Mutating a nanobody against a sponge beta-catenin-like protein 1

The target, the Amphimedon queenslandica beta-catenin-like protein 1 N-terminal domain-containing protein (possibly just one domain of it): MPEGELTDEQKLKLLQNLSDDEDENPEVLDAGAVKRMLLSFEKQVLKNQEMRIKFPDQPDKFMESELELNDEIQSLHIISTVPQYYSLLIGARTINTLCGLLTHDNSDICIAVIDLLQELTDTSSIDETEYTEALVEELLNEKVRKY

The starting nanobody: DVQLVESGGGLVQAGGSLRLSCAASGFTFSDYSMYWGRQAPGKGREWVSGISRNGNMIAYASSVKGRFTISRDNAKNTLYLQMNNLKPEDTALYYCVKKSRPYGGGLSGDDDYDYWGQGTQVTVSS

This is the structural model for those sequences.
């Protein structure tokens, strides 16, 4: 069941409405910082898709966007330290976007997504497992929709 | 105060080698992907190579793949480009590039998000 029915254009418009120069302070992990991280990630996913569509046989033109997408995925690892905000990942449909990247043509991107999902769903150090259970449920729902 | 200081350029004969360095300061170097770009006489800026913040992903333009090697030392806040088997068409001003944000953007035309160093000249004679 998708939550937060944002189209790609609506996600970009939301990012445009967040005209906040203080977005260069990523070490403070409140809800606003997490939202900005998720929007930055979604923006880079769209940019990579656009570059591959425009230049499908020209890696020199799209490989920069894949390196940037890899860095965006790596940045999301710190969200595992604030599982109370996992609902933001579900609401922004970030889990759906991550699952879509599992079929990406660049295997480094696929590996980065797998590593992130493994960390976000790891319960070994979390006392409050309800947050990870919600993520796992969303992952299972996305997997069922694909089949 | 972001500073990117390139060095190691010079005049070299075709087939030679150079190693470029970029000393970075004024930001947390290990939080950013880093890039080399270049601008040849009479041409626009060209992406050369990029390296992710932890080094797990590296990419090269097809014109330099197999000859150039990008690397970084996060403990020294330094980006490197080893250039081997240099050709006259590699003649350019070489730039170290940092994004204005830790993630996103690149050499693909969003200059409001990029910091460029002053550059180091590489001239390859035949």
């Amino acid at each position: 069941m998708p939550e937060g029915e944002l189209t790609d254009e609506q996600k970009l418009k939301l990012l445009q409405n967040l005209s906040d120069d203080e977005d260069e302070n990523p070490e403070v992990l409140d809800a606003g910082a997490v939202k900005r991280m998720l929007l930055s990630f979604e923006k880079q996913v769209l940019k990579n898709q656009e570059m591959r569509i425009k230049f499908p046989d020209q890696p020199d033109k799209f490989m920069e966007s894949e390196l940037e997408l890899n860095d965006e995925i790596q940045s999301l690892h710190i969200i595992s330290t604030v599982p109370q905000y996992y609902s933001l990942l579900i609401g922004a449909r970030t889990i759906n976007t991550l699952c879509g990247l599992l079929t990406h043509d660049n295997s480094d991107i696929c590996i980065a997504v797998i590593d992130l999902l493994q960390e976000l769903t790891d319960t070994s150090s979390i006392d409050e497992t309800e947050y990870t259970e919600a993520l796992v449920e969303e992952l299972l729902n996305e997997k069922v929709r694909k089949y | 105060d972001v500073q990117l200081v390139e060095s190691g350029g010079g005049l070299v004969q075709a087939g030679g080698s150079l190693r470029l360095s970029c000393a970075a300061s004024g930001f947390t170097f290990s939080d950013y992907s880093m890039y080399w770009g270049r601008q040849a006489p009479g041409k626009g800026r060209e992406w050369v190579s990029g390296i992710s913040r932890n080094g797990n992903m590296i990419a090269y333009a097809s014109s330099v793949k197999g000859r150039f090697t990008i690397s970084r030392d996060n403990a020294k806040n330094t980006l490197y480009l080893q250039m081997n088997n240099l050709k006259p068409e590699d003649t350019a001003l070489y730039y170290c590039v940092k994004k204005s944000r830790p993630y996103g953007g690149g050499l693909s035309g969003d200059d409001d998000y990029d910091y460029w160093g002053q550059g180091t000249q590489v001239t390859v004679s035949s």

The site was mostly helical and strongly acidic: the target's D60, E64, E66, E68, D71 and E72 surrounded hydrophobic M63 and L67 and polar N70, with another helix and an acidic loop nearby. Numbering runs sequentially along each chain, without an antibody scheme. Nothing was measured in a lab, so all structures are models and every effect was judged by computation. Each mutant was built on, and compared with, the best design so far, called the template.

1. S100R and G106Y enlarged nanobody CDR3 residues that had no lasting contact with the target. The mutant ranked worse. It could not be placed reliably, perhaps because the added bulk disturbed the loop, though neither mutation can be singled out.

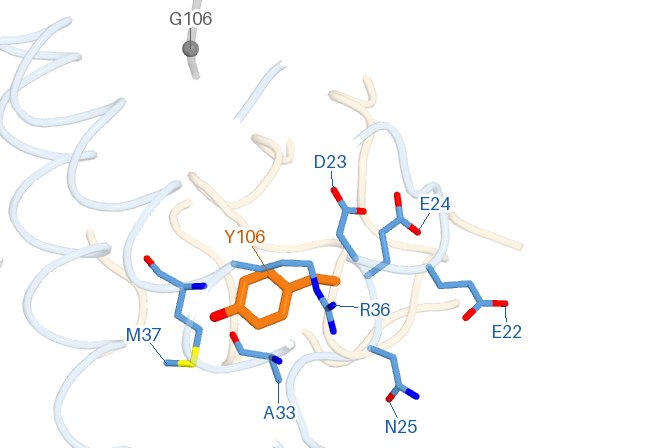
G106Y overlaid on the template's pose near target E22 to N25, R36 and M37, with the old side chain gray, the new one orange and target residues blue. Here and below, any dashes link polar atoms that lie close in one sampled model; the description keeps to bonds found in a majority of the models.

2. S100K and Y103K put lysines into CDR3, where S100 had no stable partner and Y103 rested against target S75. This was a far poorer predicted binder, with no dependable pose. Evidently, adding positive charge was not enough, even against an acidic site.

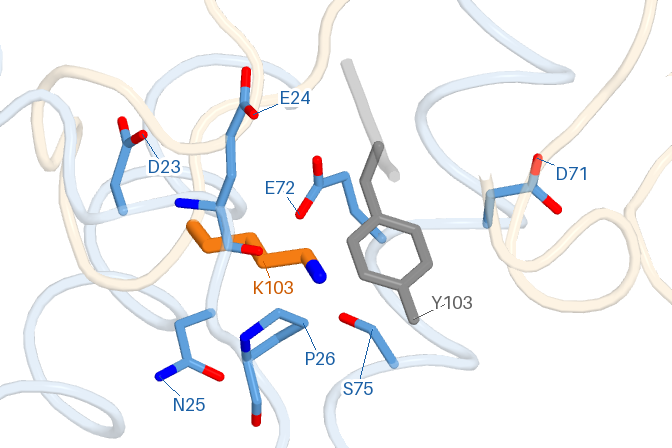
Y103K overlaid on the template's pose near target D23 to P26, D71, E72 and S75.

3. Y103S removed the ring that lay against target S75. The modelled interface improved, and this mutant became the template. The nanobody shifted, and S103 settled against target D71 and E72, hydrogen-bonding to the D71 backbone. In this pose, a small polar side chain may have let the loop approach the helix more closely.

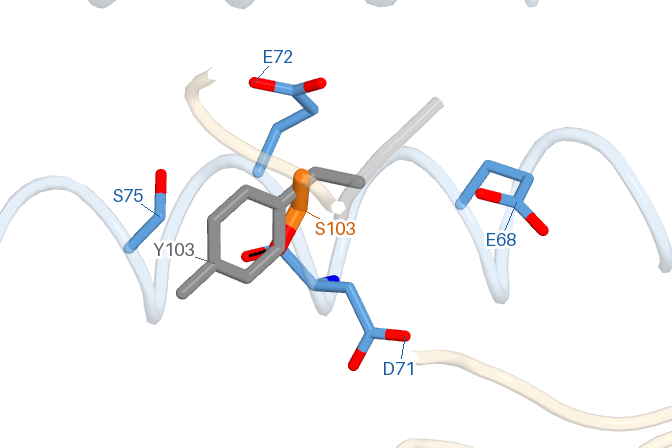
Y103S with target E68, D71, E72 and S75.

4. R53P and S103Y altered both CDR2 and CDR3. R53 had touched target D71 and S75 and made a backbone hydrogen bond to D71, while S103 had met D71 and E72. The pair was predicted to be very harmful, and no convincing complex emerged. Proline lacks a backbone NH and might have broken that bond, but the returning tyrosine could share the blame.

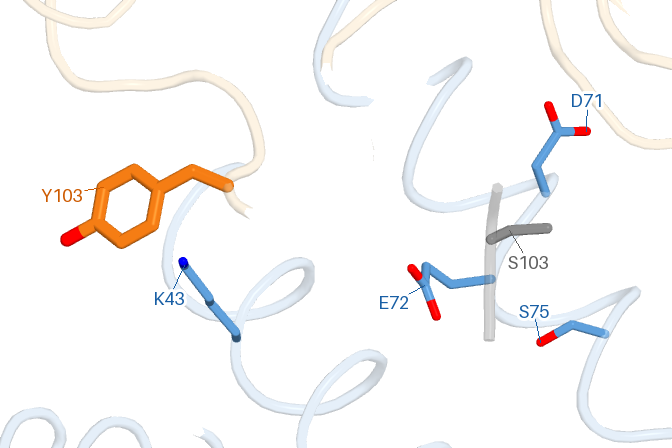
S103Y overlaid on the template's pose near target K43, D71, E72 and S75.

5. R53I swapped the arginine beside target D71 and S75 for a branched hydrocarbon. It was predicted to bind worse. I53 still touched D71 but without the backbone hydrogen bond, and nanobody Y35 lost its hydrogen bond to target E68. A new salt bridge from nanobody R101 to target E72 apparently did not compensate.

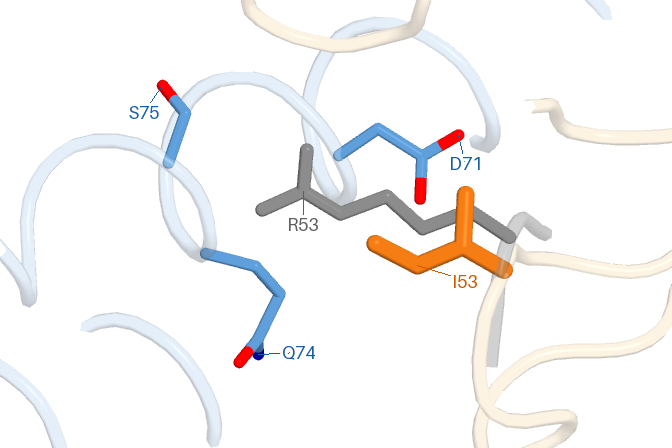
R53I with target D71, Q74 and S75.

6. S108G trimmed a CDR3 serine that made no consistent target contact. The ranking was essentially unchanged, and the template stayed. Glycine found no partner either, suggesting that this side chain contributed little.

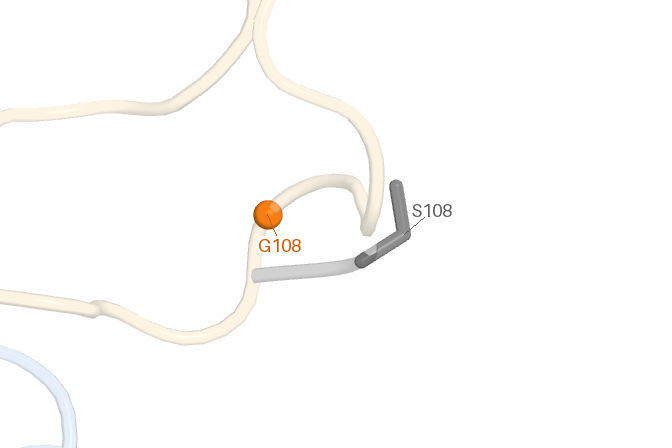
S108G, with the template overlaid on the new pose and no target residue close enough to draw.

7. Y35R and S52T came together. In CDR1, Y35 had leaned on target E64 and hydrogen-bonded to E68, while S52 in CDR2 only grazed L67, N70 and D71. The mutant was a better predicted binder and replaced the template. R35 formed a salt bridge with E64 and lay along L67, and T52 pressed against N70. As the pose shifted, nanobody K99 gained a salt bridge to E68 and P102 met D71 and E72, while R53 and S103 gave up contacts with D71. Arginine plausibly suited a spot where a carboxylate adjoined a leucine, but its share cannot be separated from threonine's.

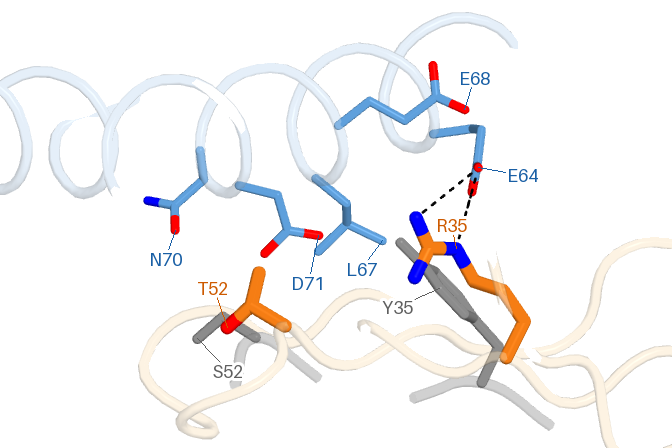
Y35R and S52T with target E64, L67, E68, N70 and D71.

8. G106P and L107I changed CDR3 where G106 had no regular partner and L107 just brushed target V28. The modelled interface deteriorated. P106 made no lasting contact, and I107 only skimmed target S40. Nanobody P102 left D71 and E72, and S103 lost its backbone hydrogen bond to S40, so a stiffer or reshaped loop may have pulled these neighbours away.

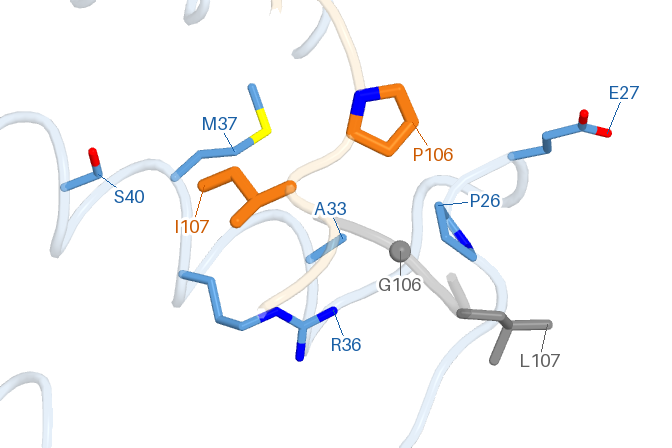
G106P and L107I, with the template overlaid on the new pose, near target P26, E27, A33, R36, M37 and S40.

9. S33N and P102G replaced a CDR1 serine hydrogen-bonded to target D71 and a CDR3 proline resting on D71 and E72. The mutant ranked far worse and had no trustworthy pose. Asparagine might have been too large, glycine might have loosened the loop, or both.

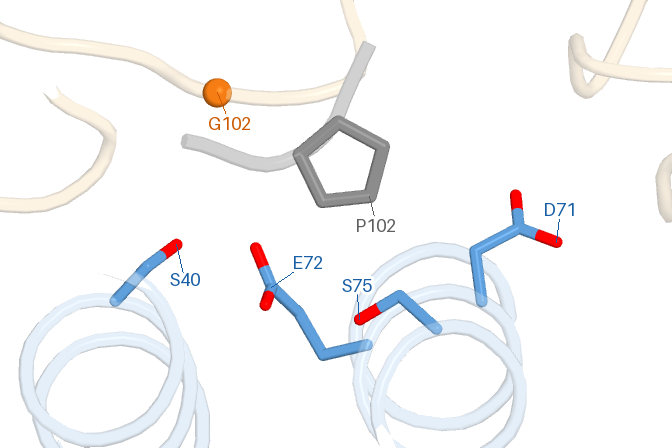
P102G overlaid on the template's pose near target S40, D71, E72 and S75.

10. S103Y restored tyrosine where serine was now making a backbone hydrogen bond to target S40. It was predicted to be harmless but no help, and was not kept. The ring lay against target P26 and M37. Since serine had been preferred in mutant 3, the altered pose had probably given tyrosine more accommodating surroundings.

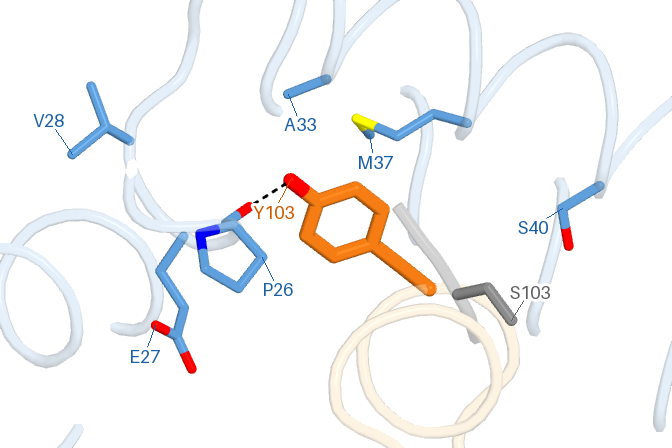
S103Y with target P26, E27, V28, A33, M37 and S40.

11. G50R put a long, charged side chain on a CDR2 glycine that was just within reach of target L67. Predicted binding was much worse, and the model could not settle on a placement. There was probably too little room for arginine, despite the acids nearby.

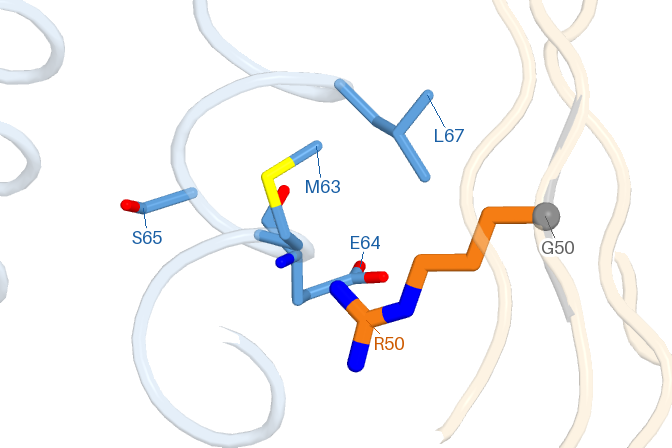
G50R overlaid on the template's pose near target M63, E64, S65 and L67.

12. R35W replaced the arginine that paired with target E64 and touched L67. It was predicted to be severely harmful. No reliable complex formed, plausibly because tryptophan is broad and rigid and offers E64 no countercharge.

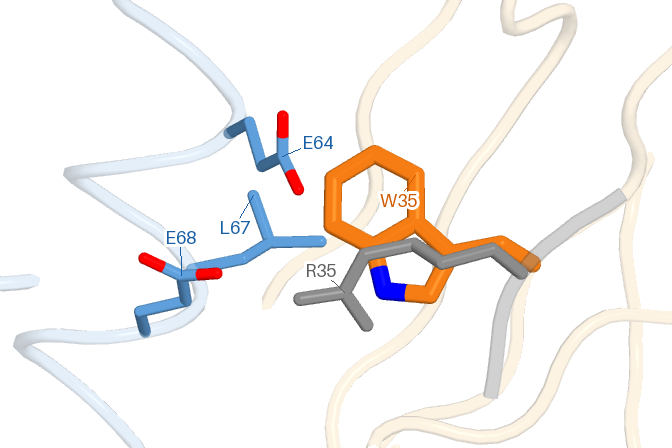
R35W with target E64, L67 and E68.

13. R53I and I58K changed CDR2, where R53 now hydrogen-bonded to the backbone of target D71 and I58 hardly reached L67. The mutant ranked better and became the template. I53 sat against D71 and hydrogen-bonded to it through its own backbone, while K58 remained marginal to L67. R53I had ranked worse in mutant 5, so the changed background or the lysine's charge may have made the difference; the contacts do not say which.

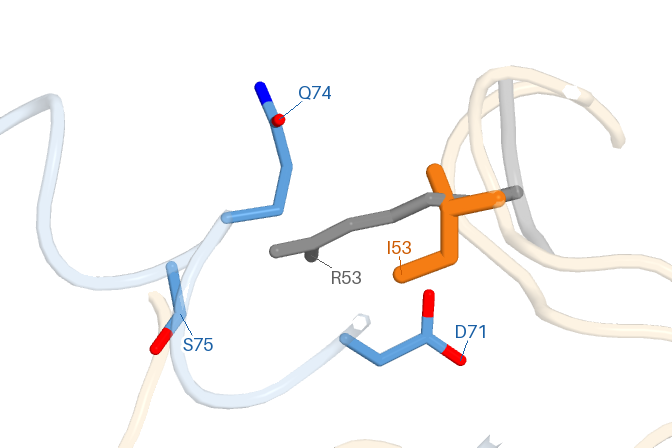
R53I with target D71, Q74 and S75.

14. S33I removed the hydroxyl that hydrogen-bonded to target D71. The modelled interface deteriorated sharply. I33 touched L67, E68 and D71, and the pose moved. Nanobody S103 gained a hydrogen bond to D71, but R35 came away from L67, P102 from E72 and L107 from E27. A larger, nonpolar group against a carboxylate probably cost more than the added contact was worth.

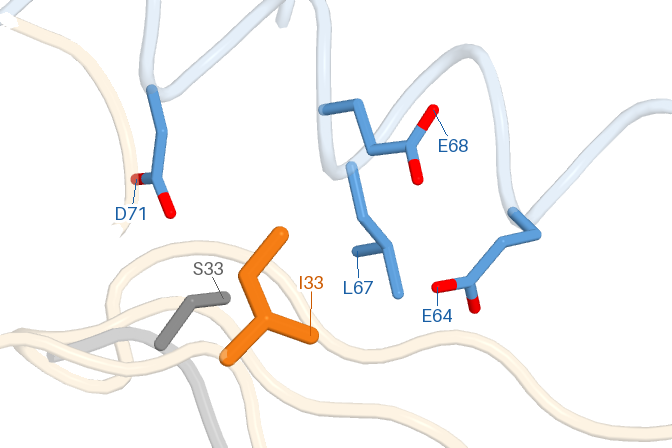
S33I with target E64, L67, E68 and D71.

15. L107I moved the branch point of a CDR3 leucine that rested on target E27. The mutant ranked about level and was not adopted. I107 instead met target P26, L29 and I78, a hydrophobic match that brought no clear gain. This hinted that proline had been the problem in mutant 8, although the template had since changed.

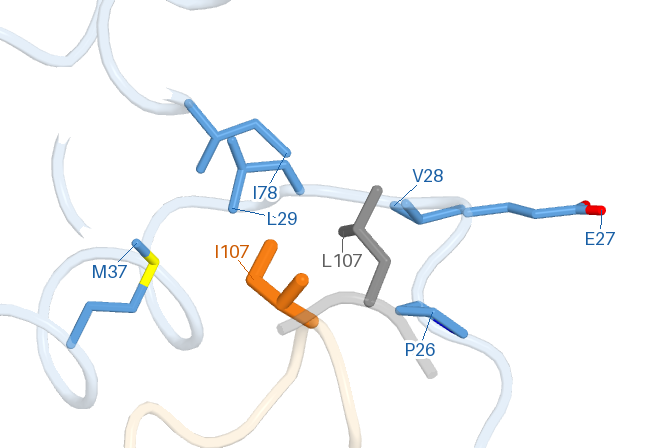
L107I with target P26 to L29, M37 and I78.

The best design was mutant 13, carrying Y35R, S52T, R53I, I58K and Y103S. It ranked far better than the start, although its predicted interface reached only moderate confidence.

Its sequence: DVQLVESGGGLVQAGGSLRLSCAASGFTFSDYSMRWGRQAPGKGREWVSGITINGNMKAYASSVKGRFTISRDNAKNTLYLQMNNLKPEDTALYYCVKKSRPSGGGLSGDDDYDYWGQGTQVTVSS

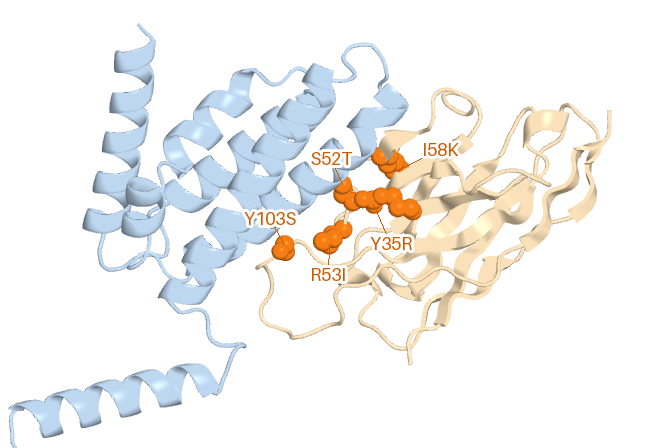
The whole final complex, with the target pale blue, the nanobody pale orange and side chains that differ from the start as orange spheres.

For this target, the predictions favored precisely placed polar groups along the acidic helix. The clearest preferences were for a small hydroxyl at nanobody position 33, facing target D71, and an arginine at 35, pairing with E64 and covering L67. In the best model, nanobody K99 and W47 also engaged E64, N56 hydrogen-bonded to N70, and S62 to D60, though none of these was varied. Nanobody T52, M57 and A59 covered the surface around L67, while I53 and P102 sat against D71.

Positions 103, 107 and 108 tolerated some change, and the preferences at 53 and 103 depended on context. The predictions argued against bulk at 33 and 50 and tryptophan at 35. Less certainly, because those mutations came in pairs, they disfavored proline at 53 or 106, glycine at 102 and long basic side chains at 100. Positive charge is best placed where it can reach a carboxylate without crowding the interface.